# Side-chain swaps in a minibinder against an Imm33 domain protein

The target is a bacterial immunity protein containing an Imm33 domain: MNKKEPIEFIEKAGACIVSKNIINETGKLKWILREQSIDAVDNGWRFFSEIDDDDYINNPDNLVVCDFNTVANIEPAILGIYELPIGSDLQLVSENGKIRFVDNLTGKEV

The starting minibinder has 75 residues: AKEEAKEFLRNILYKFLKAYSNKSEEEIEERVKELVEEWEREPKGEGDDPESIMFILTKFAQIVADLVSEKRANQ

A model of the two together, with the target as the first chain:
Amino acid sequence: MNKKEPIEFIEKAGACIVSKNIINETGKLKWILREQSIDAVDNGWRFFSEIDDDDYINNPDNLVVCDFNTVANIEPAILGIYELPIGSDLQLVSENGKIRFVDNLTGKEV
Amino acid sequence: AKEEAKEFLRNILYKFLKAYSNKSEEEIEERVKELVEEWEREPKGEGDDPESIMFILTKFAQIVADLVSEKRANQ
């Protein structure tokens, strides 16, 4: 296991909402959306794992607020989507060792 | 807008490579330059219309995802 000190990839990246299953590494990041911000520090990003069902996601005790960089240290691929607009609705797909994002609204690869 | 996105991409790529590779500073800088040049190579529209912006952001996401995939394939 390669242990490194947490990296601040993006200065003042903002806070996001993330499934506890991602933070605890119980489930892999799968579902990604950017919503209207709740307050000034919220960047609107929401991250859910492949094992999260609707009931899990709808229970706020299963979600945490954390710095975007915290999630990026777990899955650095999200650094590339950081600037996508509010309304983005994506899934992360890994196929043949290649990571890609699929836009759920169009079905096209990002 | 374009220069800000370029600087943002450069900083992210540098920090990623510094954290996840054992390469020298010179090798990291060379790789960052290569990736930024790849990002800049694509034709784009003139100005700030939404389609041109989305193309730039989509290319950004592709560059970063490919880099992360490469690192994982080497583990």
């Amino acid at each position: 296991m390669n242990k490194k000190e947490p990296i601040e990839f993006i200065e003042k990246a903002g806070a996001c909402i993330v499934s506890k299953n991602i933070i605890n590494e119980t489930g892999k990041l799968k579902w990604i959306l950017r919503e209207q911000s709740i307050d000034a520090v919220d960047n609107g990003w929401r991250f859910f794992s492949e094992i999260d069902d609707d009931d899990y996601i709808n229970n706020p005790d299963n979600l945490v607020v954390c710095d975007f960089n915290t999630v990026a240290n777990i899955e650095p691929a999200i650094l590339g989507i950081y600037e996508l607009p509010i309304g983005s609705d994506l899934q992360l797909v890994s196929e043949n060792g290649k990571i890609r994002f699929v836009d759920n609204l169009t079905g096209k690869e990002v | 807008a374009k220069e800000e996105a370029k600087e943002f991409l450069r900083n992210i790529l540098y920090k990623f490579l510094k954290a996840y590779s054992n390469k020298s500073e010179e090798e990291i800088e060379e790789r960052v330059k290569e990736l930024v040049e790849e990002w800049e190579r694509e034709p784009k529209g003139e100005g700030d219309d939404p389609e041109s912006i989305m193309f730039i952001l989509t290319k950004f996401a592709q560059i970063v995802a490919d880099l992360v995939s490469e690192k994982r394939a080497n583990q």

The site centres on a helical stretch of the target containing P76, A77, L79 and G80. Around it lie the hydrophobic F9, I10, L84, P85, I99 and V110, and the acidic E75 and E83. Binder helix 1 covers the side with target F9 and I10, while helix 3 runs from target P85 across G80 to I99.

All structures and shifts in binding described here come from computation, not experiment. Each variant is built on the reference, the best design so far, and compared with it.

## 1. A19→T and A65→E

Binder A19 in helix 1 touches target I7, and A65 in helix 3 touches target I99. With both swaps, the modelled interaction gets much weaker. Both contacts survive, but the binder shifts and its E65 lies near target E75. Charge repulsion is a likely cause, though the threonine may contribute.

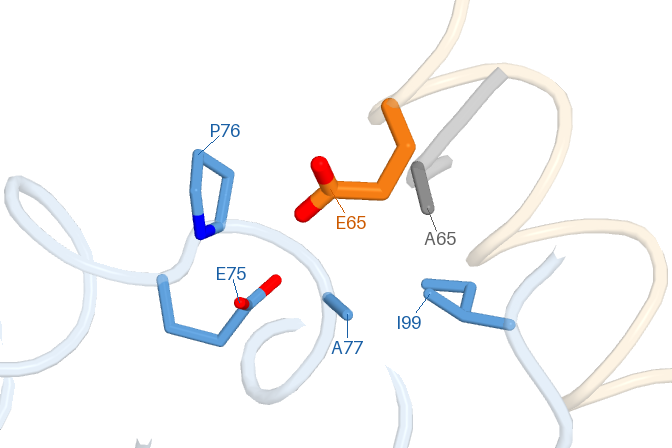
A65→E near target E75 and I99, with the old side chain gray, the new one orange and target residues blue. Only one of the repeated predictions is pictured each time, with dashes for its possible hydrogen bonds; only those that persist from model to model count as bonds in the text.

## 2. A65→Y and R72→F

Binder A65 and R72 both rest against target I99, and the arginine forms a salt bridge with target E75. This variant is a far poorer predicted binder. It cannot be placed reliably, so there are no new contacts to read. Crowding by tyrosine and loss of the charge pair are both plausible.

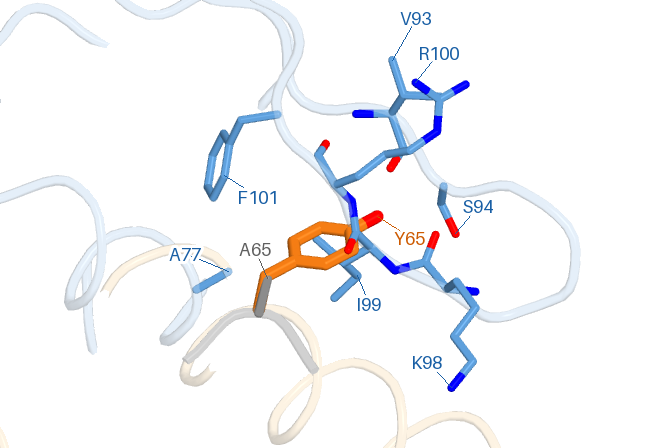
A65→Y overlaid on the reference pose, near target A77, I99 and F101.

## 3. A61→Q

Binder A61, midway along helix 3, faces target G80. Glutamine leaves predicted binding about the same. It keeps that contact, reaches target I81 and V110, and hydrogen-bonds to the V110 backbone. The cost of burying a flexible polar group may cancel those gains, and the swap is not kept.

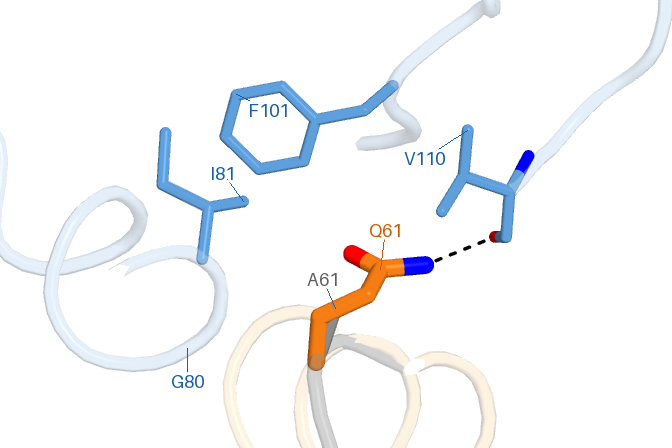
A61→Q among target G80, I81, F101 and V110.

## 4. F8→E and A61→M

In helix 1, binder F8 lies against target I10, Y82 and E83, while binder A61 sits over target G80. Predicted binding falls sharply with these swaps, and no dependable pose emerges. A glutamate facing target E83 would probably be repelled, but its effect cannot be separated from the methionine's.

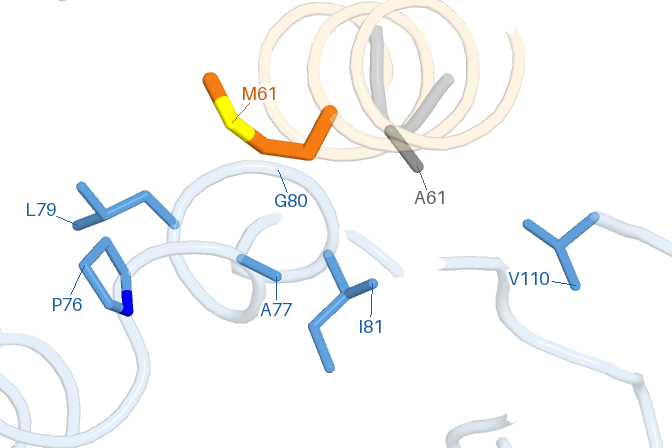
A61→M overlaid on the reference pose, near target G80, I81 and V110.

## 5. F16→R

The ring of binder F16, in helix 1, meets target P76. Arginine makes a much poorer predicted binder. It reaches target I10 and L79, hydrogen-bonds to the L79 backbone and pairs with E83, but the pose moves and binder F8 loses its contacts. The new polar bonds seem to come at the expense of more useful packing.

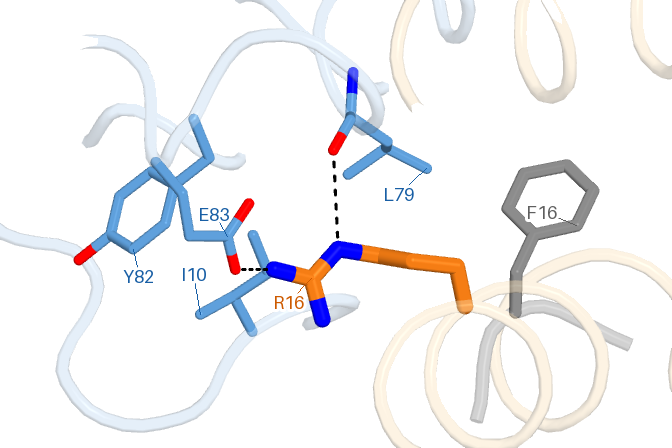
F16→R with target I10, L79, Y82 and E83.

## 6. I12→F and M54→F

Binder I12 in helix 1 nestles against target I10 and L79, and M54 in helix 3 meets target P85. The modelled interaction becomes far weaker. Binder F54 covers target L84 and P85, but F12 only grazes target L79, and binder F8 and K15 both lose contacts. The ring at 12 may unseat helix 1, although neither swap is tested alone.

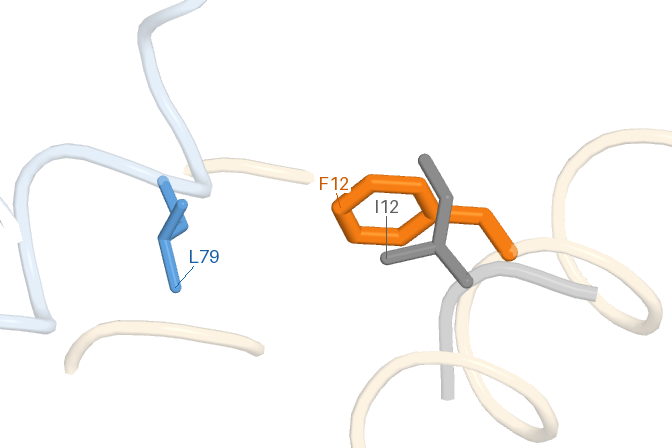
I12→F beside target L79.

## 7. F8→L

Leucine replaces binder F8, whose ring touches target I10, Y82 and E83. The result is a far better predicted binder and becomes the reference. L8 keeps target I10 and E83 but gives up Y82, and binder V64 loses target A77. These contacts do not explain the gain; perhaps a smaller hydrophobic side chain lets the helix settle with less strain.

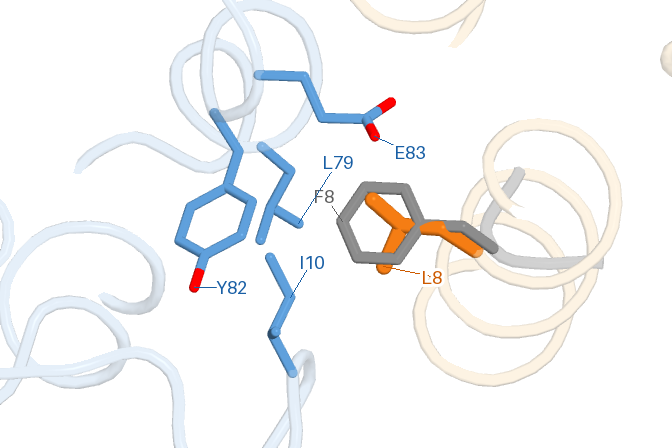
F8→L with target I10, L79, Y82 and E83.

## 8. V68→Y

Binder V68 in helix 3 fits against target P76 and I99. Tyrosine weakens the modelled interaction greatly. It contacts target E75, P76, A77 and I99 and hydrogen-bonds to E75, while binder R72 loses its salt bridge. The large ring probably displaces the arginine from its partner.

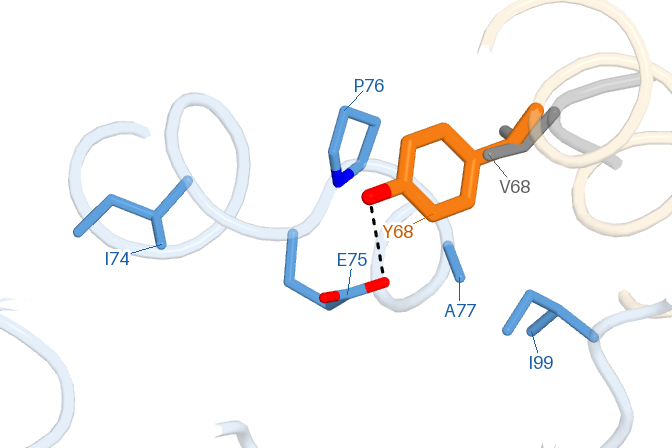
V68→Y among target E75, P76, A77 and I99.

## 9. K15→R and F16→L

Binder K15 lies along target F9 and hydrogen-bonds to the backbone of target E8, while binder F16 touches target P76. Predicted binding hardly moves, and the reference stays. R15 adds a bond to the target F9 backbone, L16 trades target P76 for F9 and L79, and binder A19 leaves target I7. Gains and losses may simply balance.

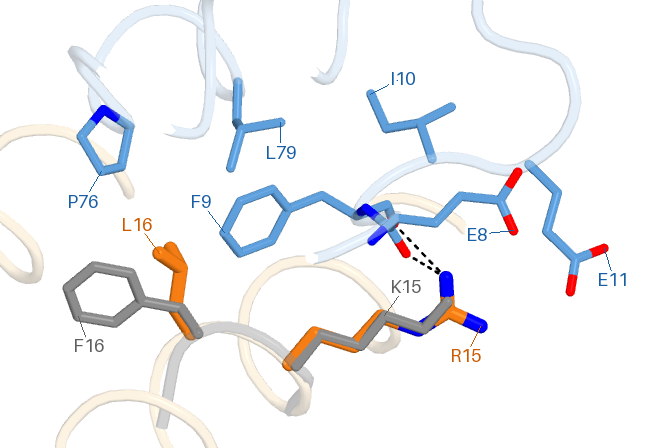
K15→R and F16→L near target E8, F9, P76 and L79.

## 10. L57→N

Binder L57 in helix 3 leans on target E83 and L84. The asparagine variant is a poorer predicted binder. N57 only brushes target L84, and binder M54 loses target P85. A polar amide is probably a poor substitute for leucine on this largely nonpolar patch.

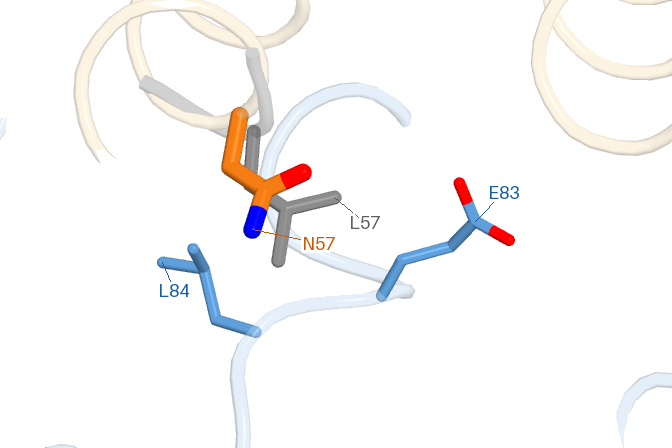
L57→N beside target E83 and L84.

## 11. F16→L

Binder F16, which touches target P76, now changes to leucine alone. The modelled interaction is essentially unchanged, so the reference stands. L16 again meets target F9 and L79, while target I7 gains contact with binder K15 and loses binder A19. An aromatic ring appears dispensable here.

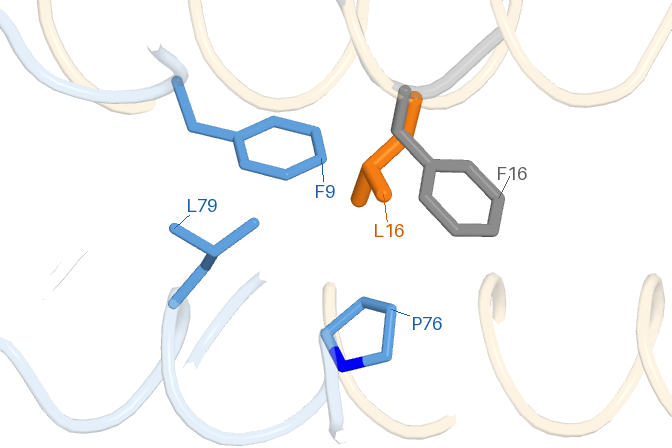
F16→L with target F9, P76 and L79.

## 12. A61→I and R72→P

Binder A61 faces target G80, and binder R72 pairs with target E75 and touches I99. Together the swaps give a much poorer predicted binder. I61 adds target A77, but the pose shifts, P72 makes no lasting contact, and binder Q62 lets go of target V110. Proline removes the salt bridge and may distort the helix end, while branched isoleucine may crowd the interface.

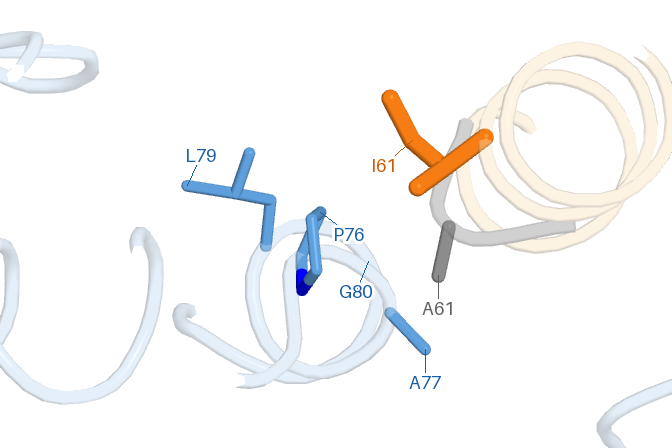
A61→I near target P76, A77, L79 and G80.

## 13. F16→L and P43→V

Binder F16 contacts target P76, whereas P43 in binder helix 2 has no consistent target partner. The modelled interaction gets stronger, and both swaps enter the reference. L16 now spans target F9, P76 and L79, though binder A19 loses target I7. Since F16→L alone is neutral, V43 or the pairing is likely responsible. Valine has no stable target contact either, so it may act through the fold, restoring a backbone NH that proline lacks.

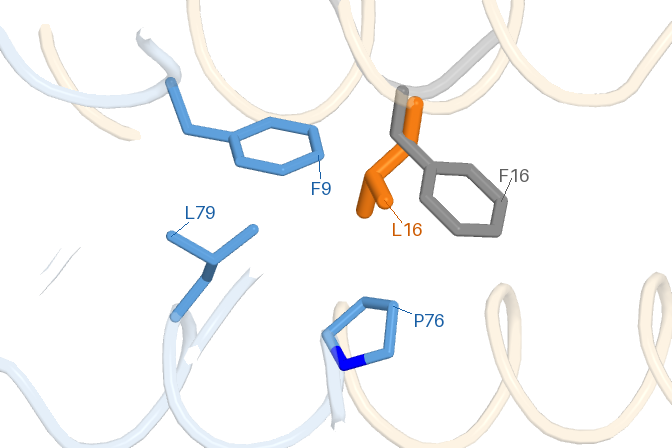
F16→L among target F9, P76 and L79.

## 14. D66→S

Binder D66 sits in helix 3 without a lasting target contact. Serine makes no real difference to predicted binding and is not retained. It too finds no partner, which suggests a tolerant position. Elsewhere, the backbone of binder A19 gains a hydrogen bond to target K4, without evident benefit.

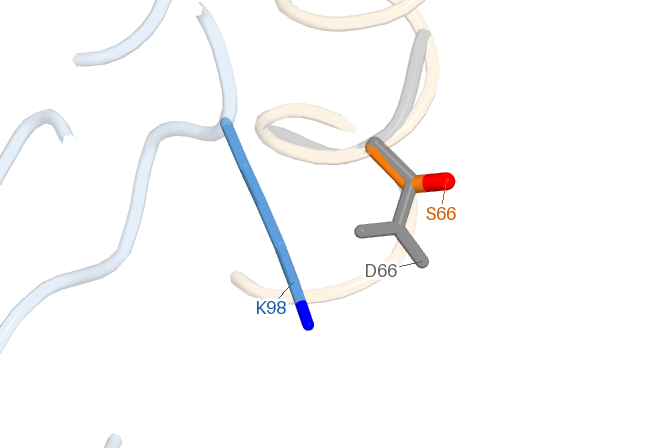
D66→S with target K98.

## 15. A5→G

Binder A5, early in helix 1, just skims target E83. The glycine variant is a comparable predicted binder, and the reference keeps alanine. G5 makes the same marginal contact, so the methyl group probably contributes little.

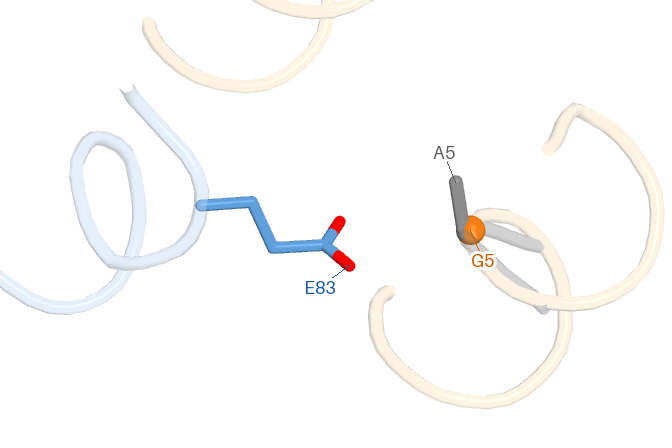
A5→G beside target E83.

## 16. L16→Y

Binder L16 lies across target F9, P76 and L79. With tyrosine the modelled interaction holds level, and leucine stays. Y16 loses target L79, while binder A19 and R72 regain target I7 and I99, respectively. The position seems to accept several large, uncharged side chains.

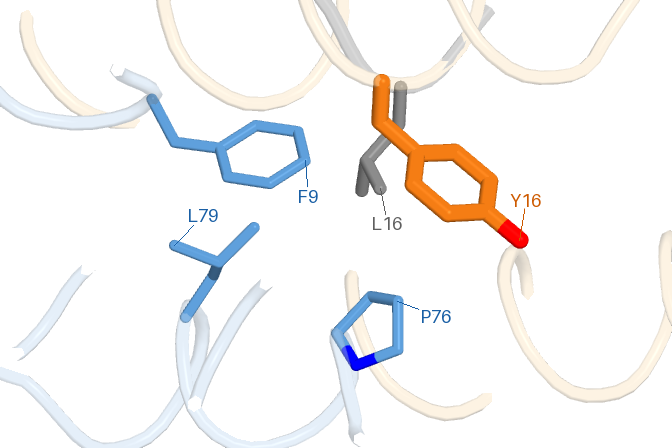
L16→Y with target F9, P76 and L79.

## 17. M54→W

Binder M54 rests on target L84 and P85. Tryptophan gives neither a better nor a poorer predicted binder and is not carried forward. It touches the same residues, suggesting that this edge has room for bulk but little to offer it.

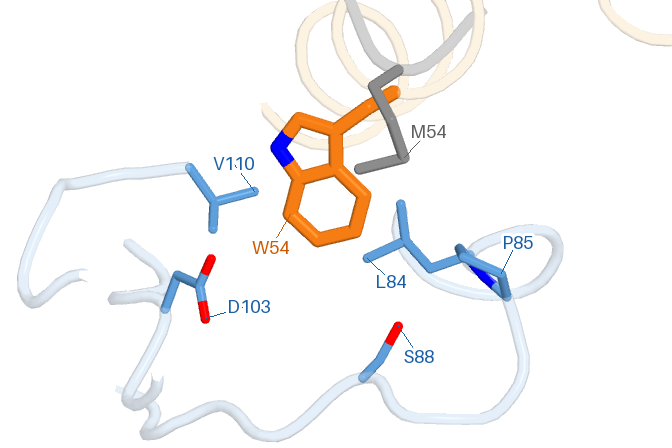
M54→W near target L84, P85, S88, D103 and V110.

## What the target wants from a binder

The best design is variant 13, which carries F8→L, F16→L and P43→V. It is a far better predicted binder than the start, with a confidently modelled interface.

Its sequence is: AKEEAKELLRNILYKLLKAYSNKSEEEIEERVKELVEEWEREVKGEGDDPESIMFILTKFAQIVADLVSEKRANQ

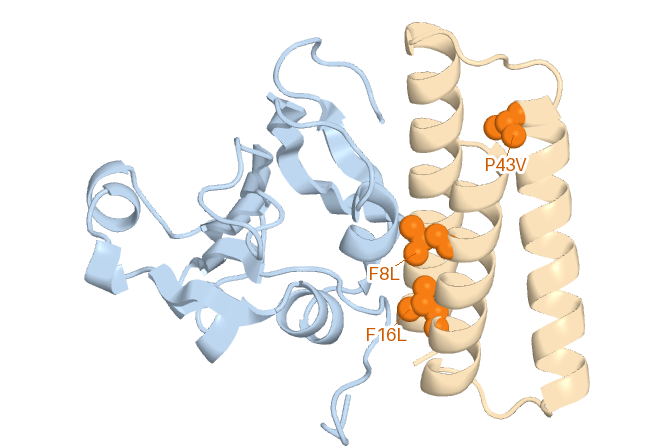
The final complex, with the target pale blue, the binder pale orange and the side chains that differ from the start as orange spheres.

On binder helix 1, the predictions favor medium-sized hydrophobic side chains at 8, 12 and 16, covering target F9, I10, P76 and L79. Leucine is strongly preferred to phenylalanine at 8. Position 16 accepts leucine, phenylalanine or tyrosine, but arginine fares badly. Binder K15 adds a hydrogen bond to the target backbone, and away from the interface, valine is favored over proline at 43, at least alongside L16.

On helix 3, they favor nonpolar residues at 54 and 57 against target L84, with methionine or tryptophan at 54 and leucine rather than asparagine at 57. Binder F60, A61 and V64 surround target G80, and compact A65 and V68 meet target I99. Binder Q62 and S69 bond to the target backbone, and R72 pairs with target E75.

Every variant that loses this salt bridge is a much poorer predicted binder, though none isolates its contribution. Tyrosine at 68 is best avoided. Acids at 8 or 65 and rings at 12 or 65 are also suspect, on the evidence of paired swaps only. In these models, extra polar bonds do not make up for disturbing the existing fit.